# A helical minibinder against a DksA C4-type domain-containing protein

The starting design is an 87-residue minibinder that lays its first helix along a largely helical surface of its target, a DksA C4-type domain-containing protein from Rhizobiaceae. All structures and outcomes described here are computed, and none has been tested by experiment.

Target sequence: MTPTIDHLPKGWQPLAQEFVEKTEREFRGIVITNLSAKSGWLSVDIDKNTVRMQDFWRATKLCEGLSSTSWNVCVECGSHHAEQRPGHIMPICDDCLN

Starting design: QSDLYDFMWAFFSAMNGKNSEEAFDYFIEDYEDYIGPDSEIGKKMIKIAKKGSGKSKERRKFMKKLQEKAEDVNTPEEFIEVLEELL

Structure prediction before any mutation:
């Protein structure tokens, strides 16, 4: 039921937690089956059968918004000023890089 | 999971994606049995994706109407018929 957050990069854990709470609050009965760190973004898997068809637009907007936001969120500290950098798979801000 | 839910989820994900034109290319490739790479509906969906950033009010109105009409849809073929009516 509750997806595993502890395996995600430390800086993304608050973002993931906020997403889970908002999603479960807004969509009664929704099941988030996985949250995973891709190369550069946070990806979410939903059990589509637990989402009413009339909610698909809003639910997909939240899922795509999470991934888009994570692209610039530092995996170490959660700063929203992180960048994709050569030699790094994940976004990292200047402060954490040094 | 029903084919309908997979189809509609993929469509809405493509419309909400950061790079919707590229997302629709993948959508068409995944669902070519329903749309086909040269289909008129696929071409129209690509046009909508290309207009999305400059036409956010129009895109939002279109998607709201589509979602309302889709409540009665039971198959991917019926969903495509709704798209053709609206486009």
């Amino acid at each position: 039921m509750t997806p595993t957050i502890d395996h995600l990069p430390k800086g993304w854990q608050p973002l993931a937690q906020e997403f889970v709470e908002k999603t479960e609050r807004e969509f009664r009965g929704i099941v988030i089956t996985n949250l995973s760190a891709k190369s550069g973004w946070l990806s979410v898997d939903i059990d589509k059968n637990t989402v009413r068809m009339q909610d698909f637009w809003r639910a997909t907007k939240l899922c795509e918004g999470l991934s888009s936001t994570s692209w610039n969120v530092c995996v170490e500290c959660g700063s929203h000023h992180a960048e994709q950098r050569p030699g790094h798979i994940m976004p990292i801000c200047d402060d954490c890089l040094n | 999971q029903s084919d309908l839910y997979d189809f509609m989820w993929a469509f809405f994900s493509a419309m909400n994606g950061k790079n919707s034109e590229e997302a629709f290319d993948y959508f068409i490739e995944d669902y070519e049995d329903y749309i086909g790479p040269d289909s008129e509906i696929g071409k129209k969906m690509i046009k909508i994706a290309k207009k999305g950033s400059g036409k956010s009010k129009e895109r939002r109105k279109f998607m709201k109407k589509l979602q309302e009409k889709a409540e009665d849809v039971n198959t991917p073929e019926e969903f495509i018929e709704v798209l053709e009516e609206l486009l």

Near the beginning of binder helix 1, L4, Y5 and M8 gather around target M53, with Y5 and M8 also meeting F56, while binder D6 forms a salt bridge with target K48. Binder W9 lies against target I46, K48, V51, F56, A59, T60 and C63. Further along, binder F12, M15 and N16 all meet target W57. Binder helix 4 approaches from the side, placing M63 on target W57 and Q67 by target Q54.

Each mutant is compared with the parent sequence, meaning the best design up to that point.

## Around target W57 and N49

The first mutation is Q67A, in binder helix 4, where the glutamine hydrogen-bonds to the backbone of target Q54. The Q67A mutant is predicted to bind the target better and becomes the parent sequence. The hydrogen bond is gone, and the alanine packs against target W57. A small nonpolar group may let the helix settle against the indole ring, and an exposed hydrogen bond, which competes with water, may have been worth little.

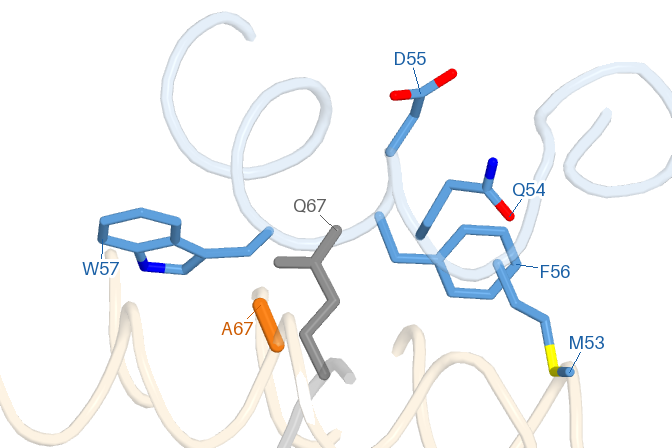
Binder Q67A beside target Q54 and W57, with the old side chain gray, the new one orange and target residues blue. In every panel, a dashed line is a polar contact in that particular model; the discussion ignores those that don't recur across predictions.

The next mutant combines F12Y and A67M. Binder F12 rests on target F56, W57 and T60, and A67 on W57. Grafting this pair onto the parent sequence greatly loosens its predicted grip, and neither mutation is kept. The mutant cannot be placed on the target with confidence, so its contacts are unknown. Both mutations add bulk near target W57, which could crowd the site, but their effects cannot be separated here.

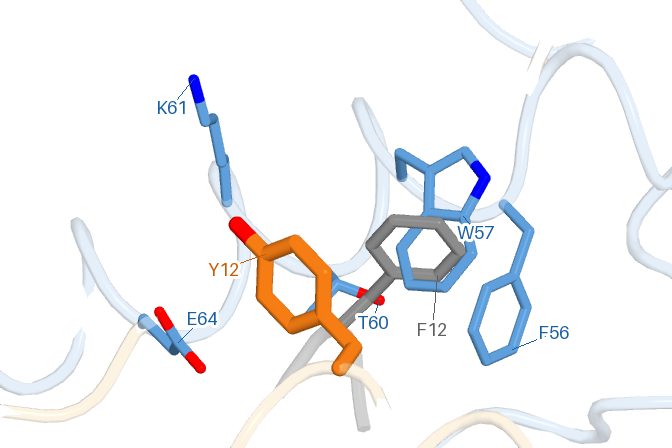
Binder F12Y with target F56, W57, T60, K61 and E64.

Y5Q and K64D come together. Binder Y5 lies against target K48, N49, M53 and F56, while K64, in helix 4, leans on target W57. After these mutations, the binder is expected to hold the target more tightly than the parent sequence does, and both are carried forward. Q5 retains contact with target F56 and hydrogen-bonds to N49, whereas D64 only grazes W57. Elsewhere, binder S13 meets target E64, and binder M15 regains its contact with W57. An amide may suit the polar edge at N49 better than a large ring, although either mutation could account for the gain.

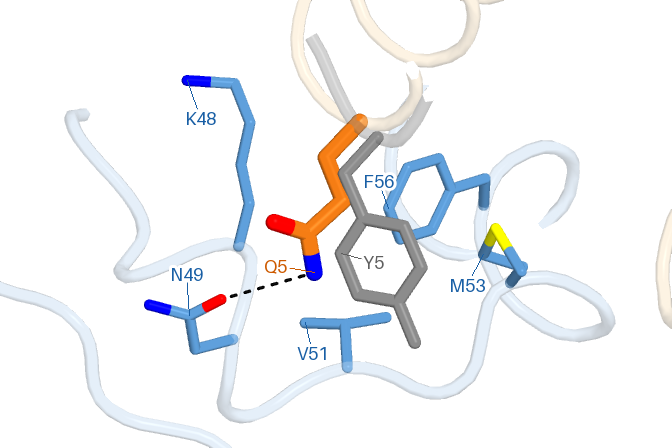
Binder Y5Q among target K48, N49, M53 and F56.

## Along binder helix 1 and its flanks

W9F shrinks the binder ring that spans target I46, K48, F56, A59, T60 and C63. This mutant is predicted to bind far worse and is dropped. No reliable bound arrangement emerges. Phenylalanine is still aromatic and hydrophobic, so the likely explanation is that this broad patch needs the size and shape of an indole.

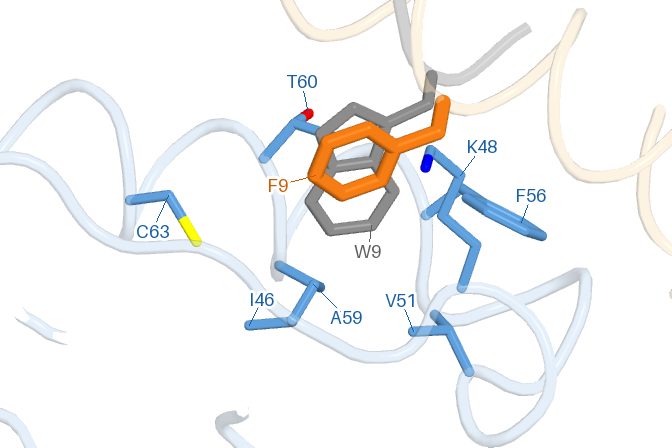
Binder W9F with target I46, K48, V51, F56, A59, T60 and C63.

Q1A alters the binder's N-terminus and E40K reverses a charge in its third helix. Neither original residue makes lasting contact with the target. Adding the pair improves the modelled grip, and the mutant becomes the parent sequence. A1 now packs against target K48, while K40 stays clear of the interface. The new contact is a plausible source of the gain, but an indirect effect of K40 on the binder's fold or overall charge cannot be excluded.

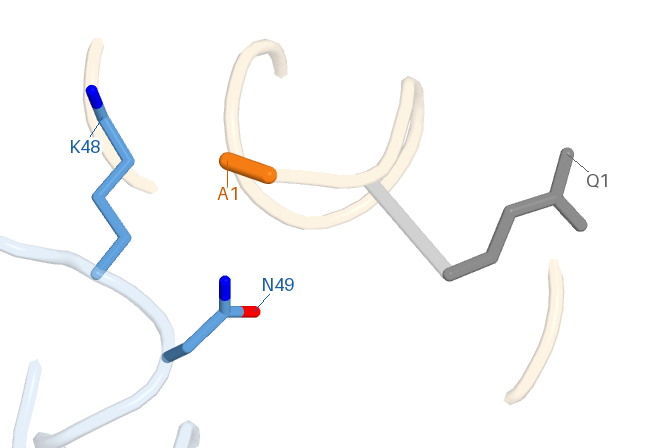
Binder Q1A near target K48 and N49, with the old binder laid onto the new pose.

N16A is paired with R60E. Binder N16 hydrogen-bonds to target T60 and the backbone of W57, and also packs against these residues, K61 and E64. Binder R60, in helix 4, has no persistent partner on the target. With both mutations, the binder is predicted to hold on about as tightly as the parent sequence, which stays in place. A16 keeps the same neighbours without the hydrogen bonds, and binder E60 brushes target W57. Either those bonds contribute little, or the second mutation makes up for their loss.

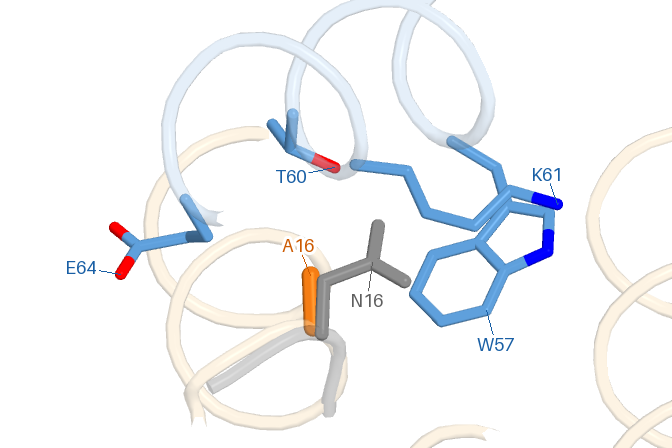
Binder N16A beside target W57, T60, K61 and E64.

D6E lengthens the binder's acidic partner for target K48 by one methylene group. The mutant shows neither gain nor loss in predicted binding and is not adopted. E6 preserves the salt bridge and adds some packing against the lysine. A flexible lysine can probably reach a carboxylate at either distance.

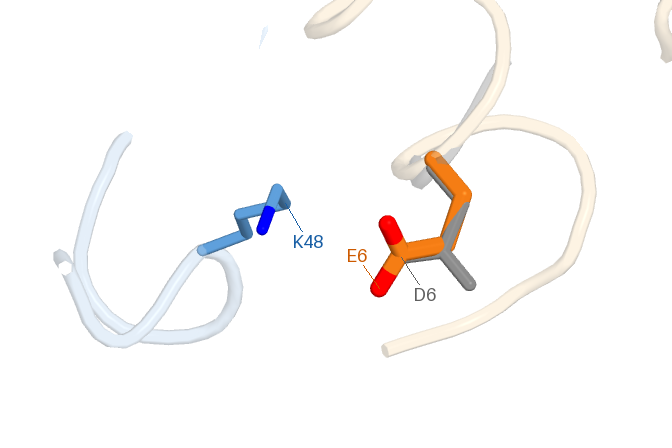
Binder D6E next to target K48.

R60E now appears alone, replacing the binder arginine that lacks a steady target contact. Introducing it leaves the computed grip essentially unchanged, and the parent sequence stands. Binder E60 makes only glancing contact with target W57 and K61, with no salt bridge. This suggests that it was not masking a loss in the earlier pair, and hence that the hydrogen bonds of binder N16 are dispensable.

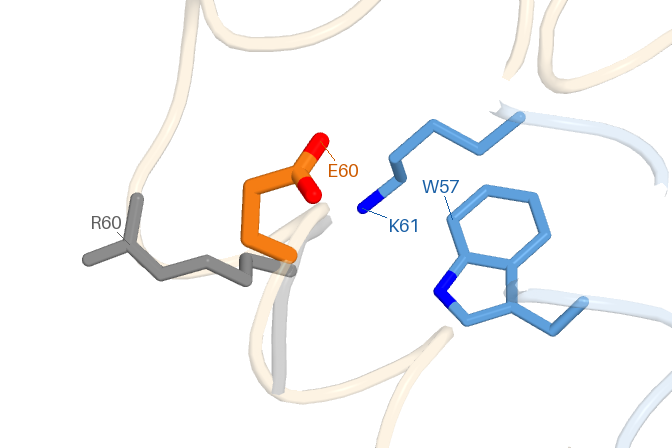
Binder R60E near target W57 and K61.

## The aromatic centre and the rim

F12Y, also taken alone, adds a hydroxyl to the binder ring that sits on target F56, W57 and T60. After this mutation, the binder is expected to hold on more loosely than the parent sequence, so F12 stays. The tyrosine touches the same residues, but binder A1 loses target K48 and binder S13 loses target T60. The hydroxyl may be hard to accommodate in this mostly nonpolar spot, nudging the helix out of position.

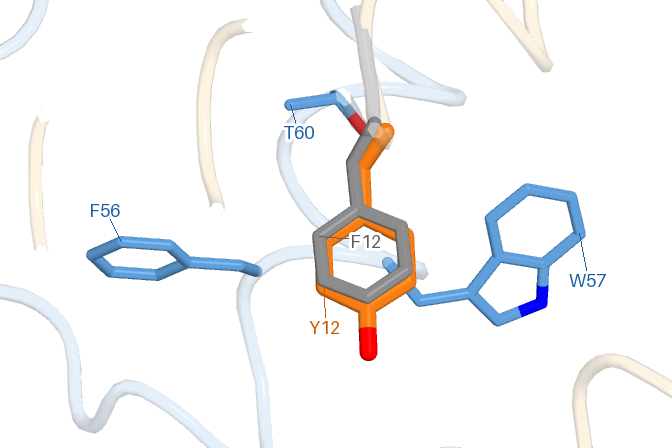
Binder F12Y against target F56, W57 and T60.

W9F returns with M15I. In the current parent sequence, binder W9 covers target I46, K48, V51, F56, A59 and T60, and binder M15 lies on target W57. The double mutant is predicted to bind far worse and is discarded. Its position on the target is too uncertain to assign contacts. Since W9F caused a similar loss by itself, it is probably sufficient here, and the effect of M15I remains unknown.

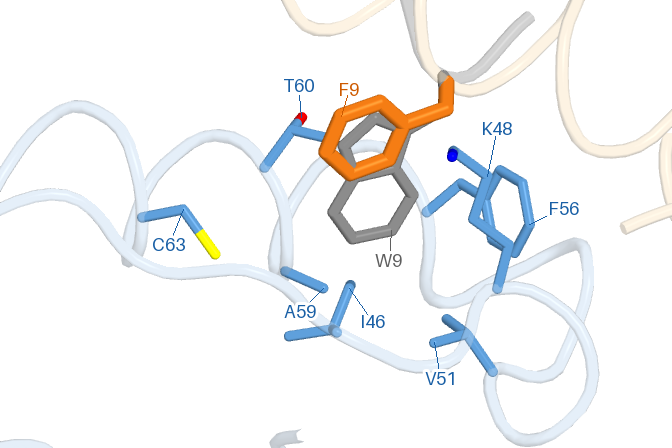
Binder W9F amid target I46, K48, V51, F56, A59, T60 and C63.

L4R and K18R place arginines at opposite ends of binder helix 1. L4 packs on target M53, and K18, in the loop after the helix, touches target S68. Grafting them onto the parent sequence sharply loosens its predicted grip, and both are rejected. R4 scarcely reaches target M53, and R18 moves to target W71. The contacts of binder W9 with target V51, binder S13 with target T60 and binder M15 with target W57 also disappear. A charged group is probably a poor substitute for leucine against methionine, though R18 may also pull the binder out of place.

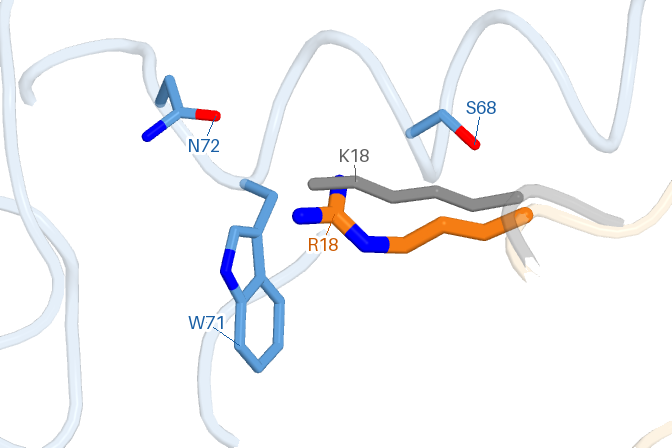
Binder K18R with target S68, W71 and N72.

W9Y and N16W exchange the binder tryptophan on the patch around target F56 for tyrosine, and put a tryptophan where the asparagine bonds to target W57 and T60. With these mutations, the binder is expected to hold on far more loosely, and the parent sequence is retained. The modelling yields no trustworthy complex. Tyrosine may underfill the patch, as phenylalanine seems to, and an indole may be too large for position 16, but neither effect is isolated.

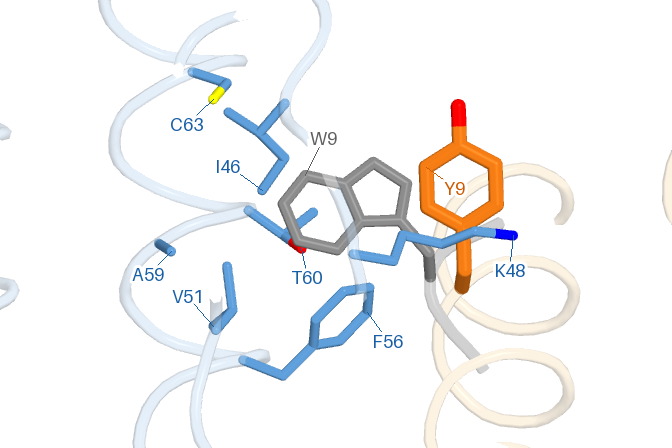
Binder W9Y with target I46, K48, V51, F56, A59, T60 and C63.

L4M and D6N alter the binder's contact with target M53 and its salt bridge to target K48, respectively. This mutant is predicted to bind worse and is set aside. M4 still packs on M53, but the uncharged N6 hardly meets K48. Binder M8 also loses target M53, and binder W9 loses target V51. Removal of the salt bridge is a reasonable explanation, consistent with the tolerance for glutamate at position 6, although the methionine could also disturb local packing.

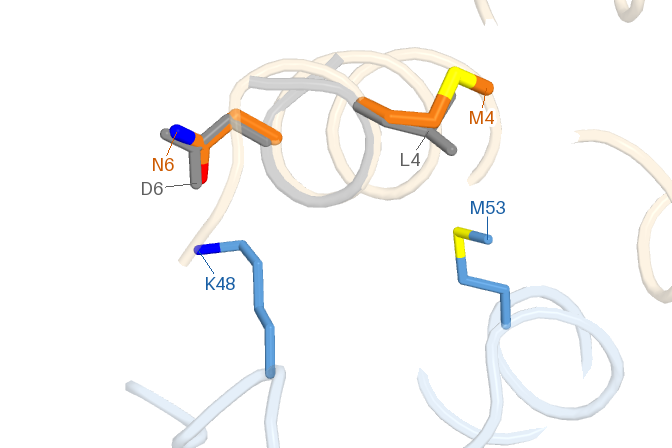
Binder L4M and D6N beside target M53 and K48.

E78D shortens an acidic residue in binder helix 5 that has no regular contact with the target. Making this mutation leaves the modelled grip about the same, and it is not carried forward. D78 likewise stays away from the target. Binder W9 loses target V51 even here, so that contact seems marginal and is a weak explanation for losses in other mutants.

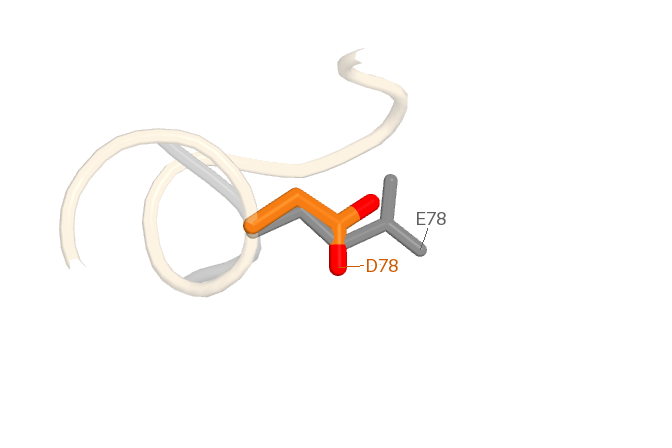
Binder E78D, with no target residue close enough to be drawn.

W9Y is next combined with E71Y. Binder W9 occupies its patch between target I46 and T60, while E71, in helix 4, rests against target Q54. After this pair, the binder is predicted to hold on much more loosely than the parent sequence, and neither is kept. Once more, the binding position is unresolved. Every mutant lacking W9 has behaved this way, which points to the missing indole as the likely cause.

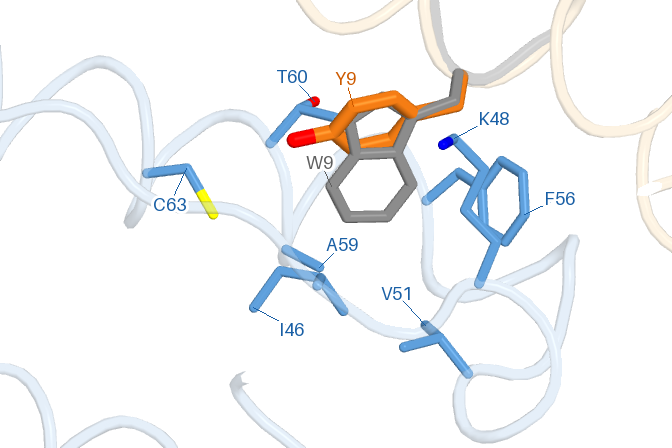
Binder W9Y near target I46, K48, F56, A59 and T60, with the mutant laid onto the earlier design's pose.

Another mutant joins E71Y to F12Y, changing the binder residue on target Q54 and the ring on target F56, W57 and T60. It is predicted to bind worse and is dropped. Both tyrosines keep their predecessors' partners, but binder S13 loses target T60, binder A67 loses target W57 and binder W9 loses target V51. The outcome resembles that of F12Y alone, so E71Y offers no evident rescue. Because this complex remains well defined, the earlier collapse with E71Y more likely came from W9Y.

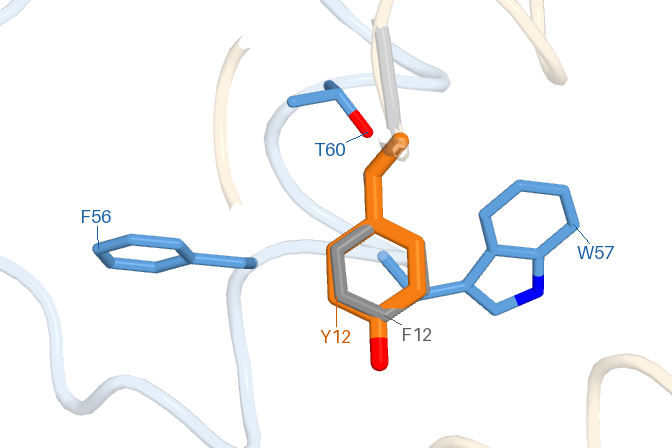
Binder F12Y with target F56, W57 and T60.

F12L puts an aliphatic side chain in place of the binder ring that contacts target F56, W57 and T60. Grafting it onto the parent sequence greatly loosens the predicted grip, and F12 is retained. Leucine reaches the same residues, while binder S13 loses target T60 and binder W9 loses target V51. These modest changes in contact do not explain so large a loss. Presumably a flat ring fits the target's aromatic side chains more closely than a smaller, branched group can.

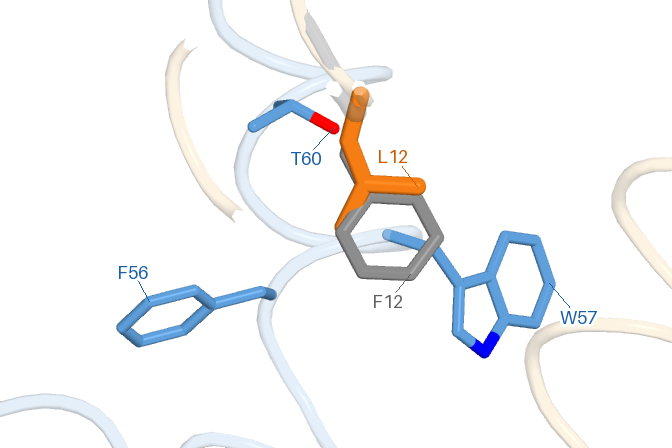
Binder F12L against target F56, W57 and T60.

## The interface as a whole

The best design carries Q1A, Y5Q, E40K, K64D and Q67A. It is predicted to bind far better than the starting design, with a confidently modelled interface.

Final design: ASDLQDFMWAFFSAMNGKNSEEAFDYFIEDYEDYIGPDSKIGKKMIKIAKKGSGKSKERRKFMDKLAEKAEDVNTPEEFIEVLEELL

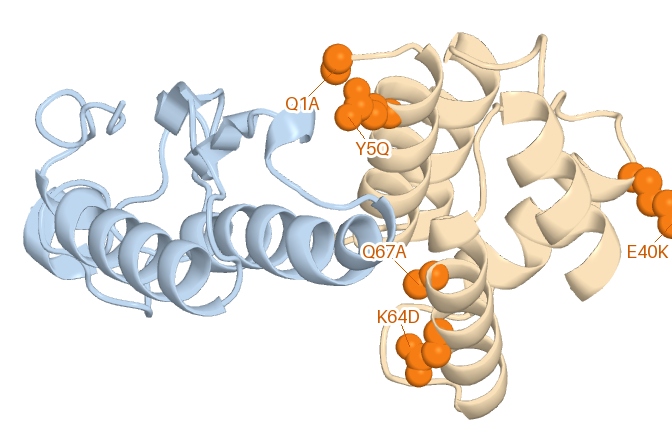
The whole final complex, with the target pale blue, the binder pale orange and the side chains that differ from the start as orange spheres.

The predictions favor a helix anchored by binder W9 and F12. Position 9 calls for tryptophan across target I46, K48, F56, A59 and T60, and position 12 for phenylalanine against target F56, W57 and T60. Smaller rings at position 9, and tyrosine or leucine at position 12, are best avoided.

Around this centre, the predictions favor alanine at binder position 67, against target W57. Evidence from paired mutations more tentatively supports leucine at position 4 on target M53, an acid of either length at position 6 facing target K48, glutamine at position 5 beside target N49 and alanine at position 1. Binder D64 and K40 accompany gains, but their own contributions are unknown. Position 16 appears to accept alanine as well as asparagine, and the mutations at binder positions 60 and 78 make little difference. Above all, the predictions favor preserving the close aromatic fit around target F56 and W57, with caution about added bulk beside W57 or a positive charge against M53.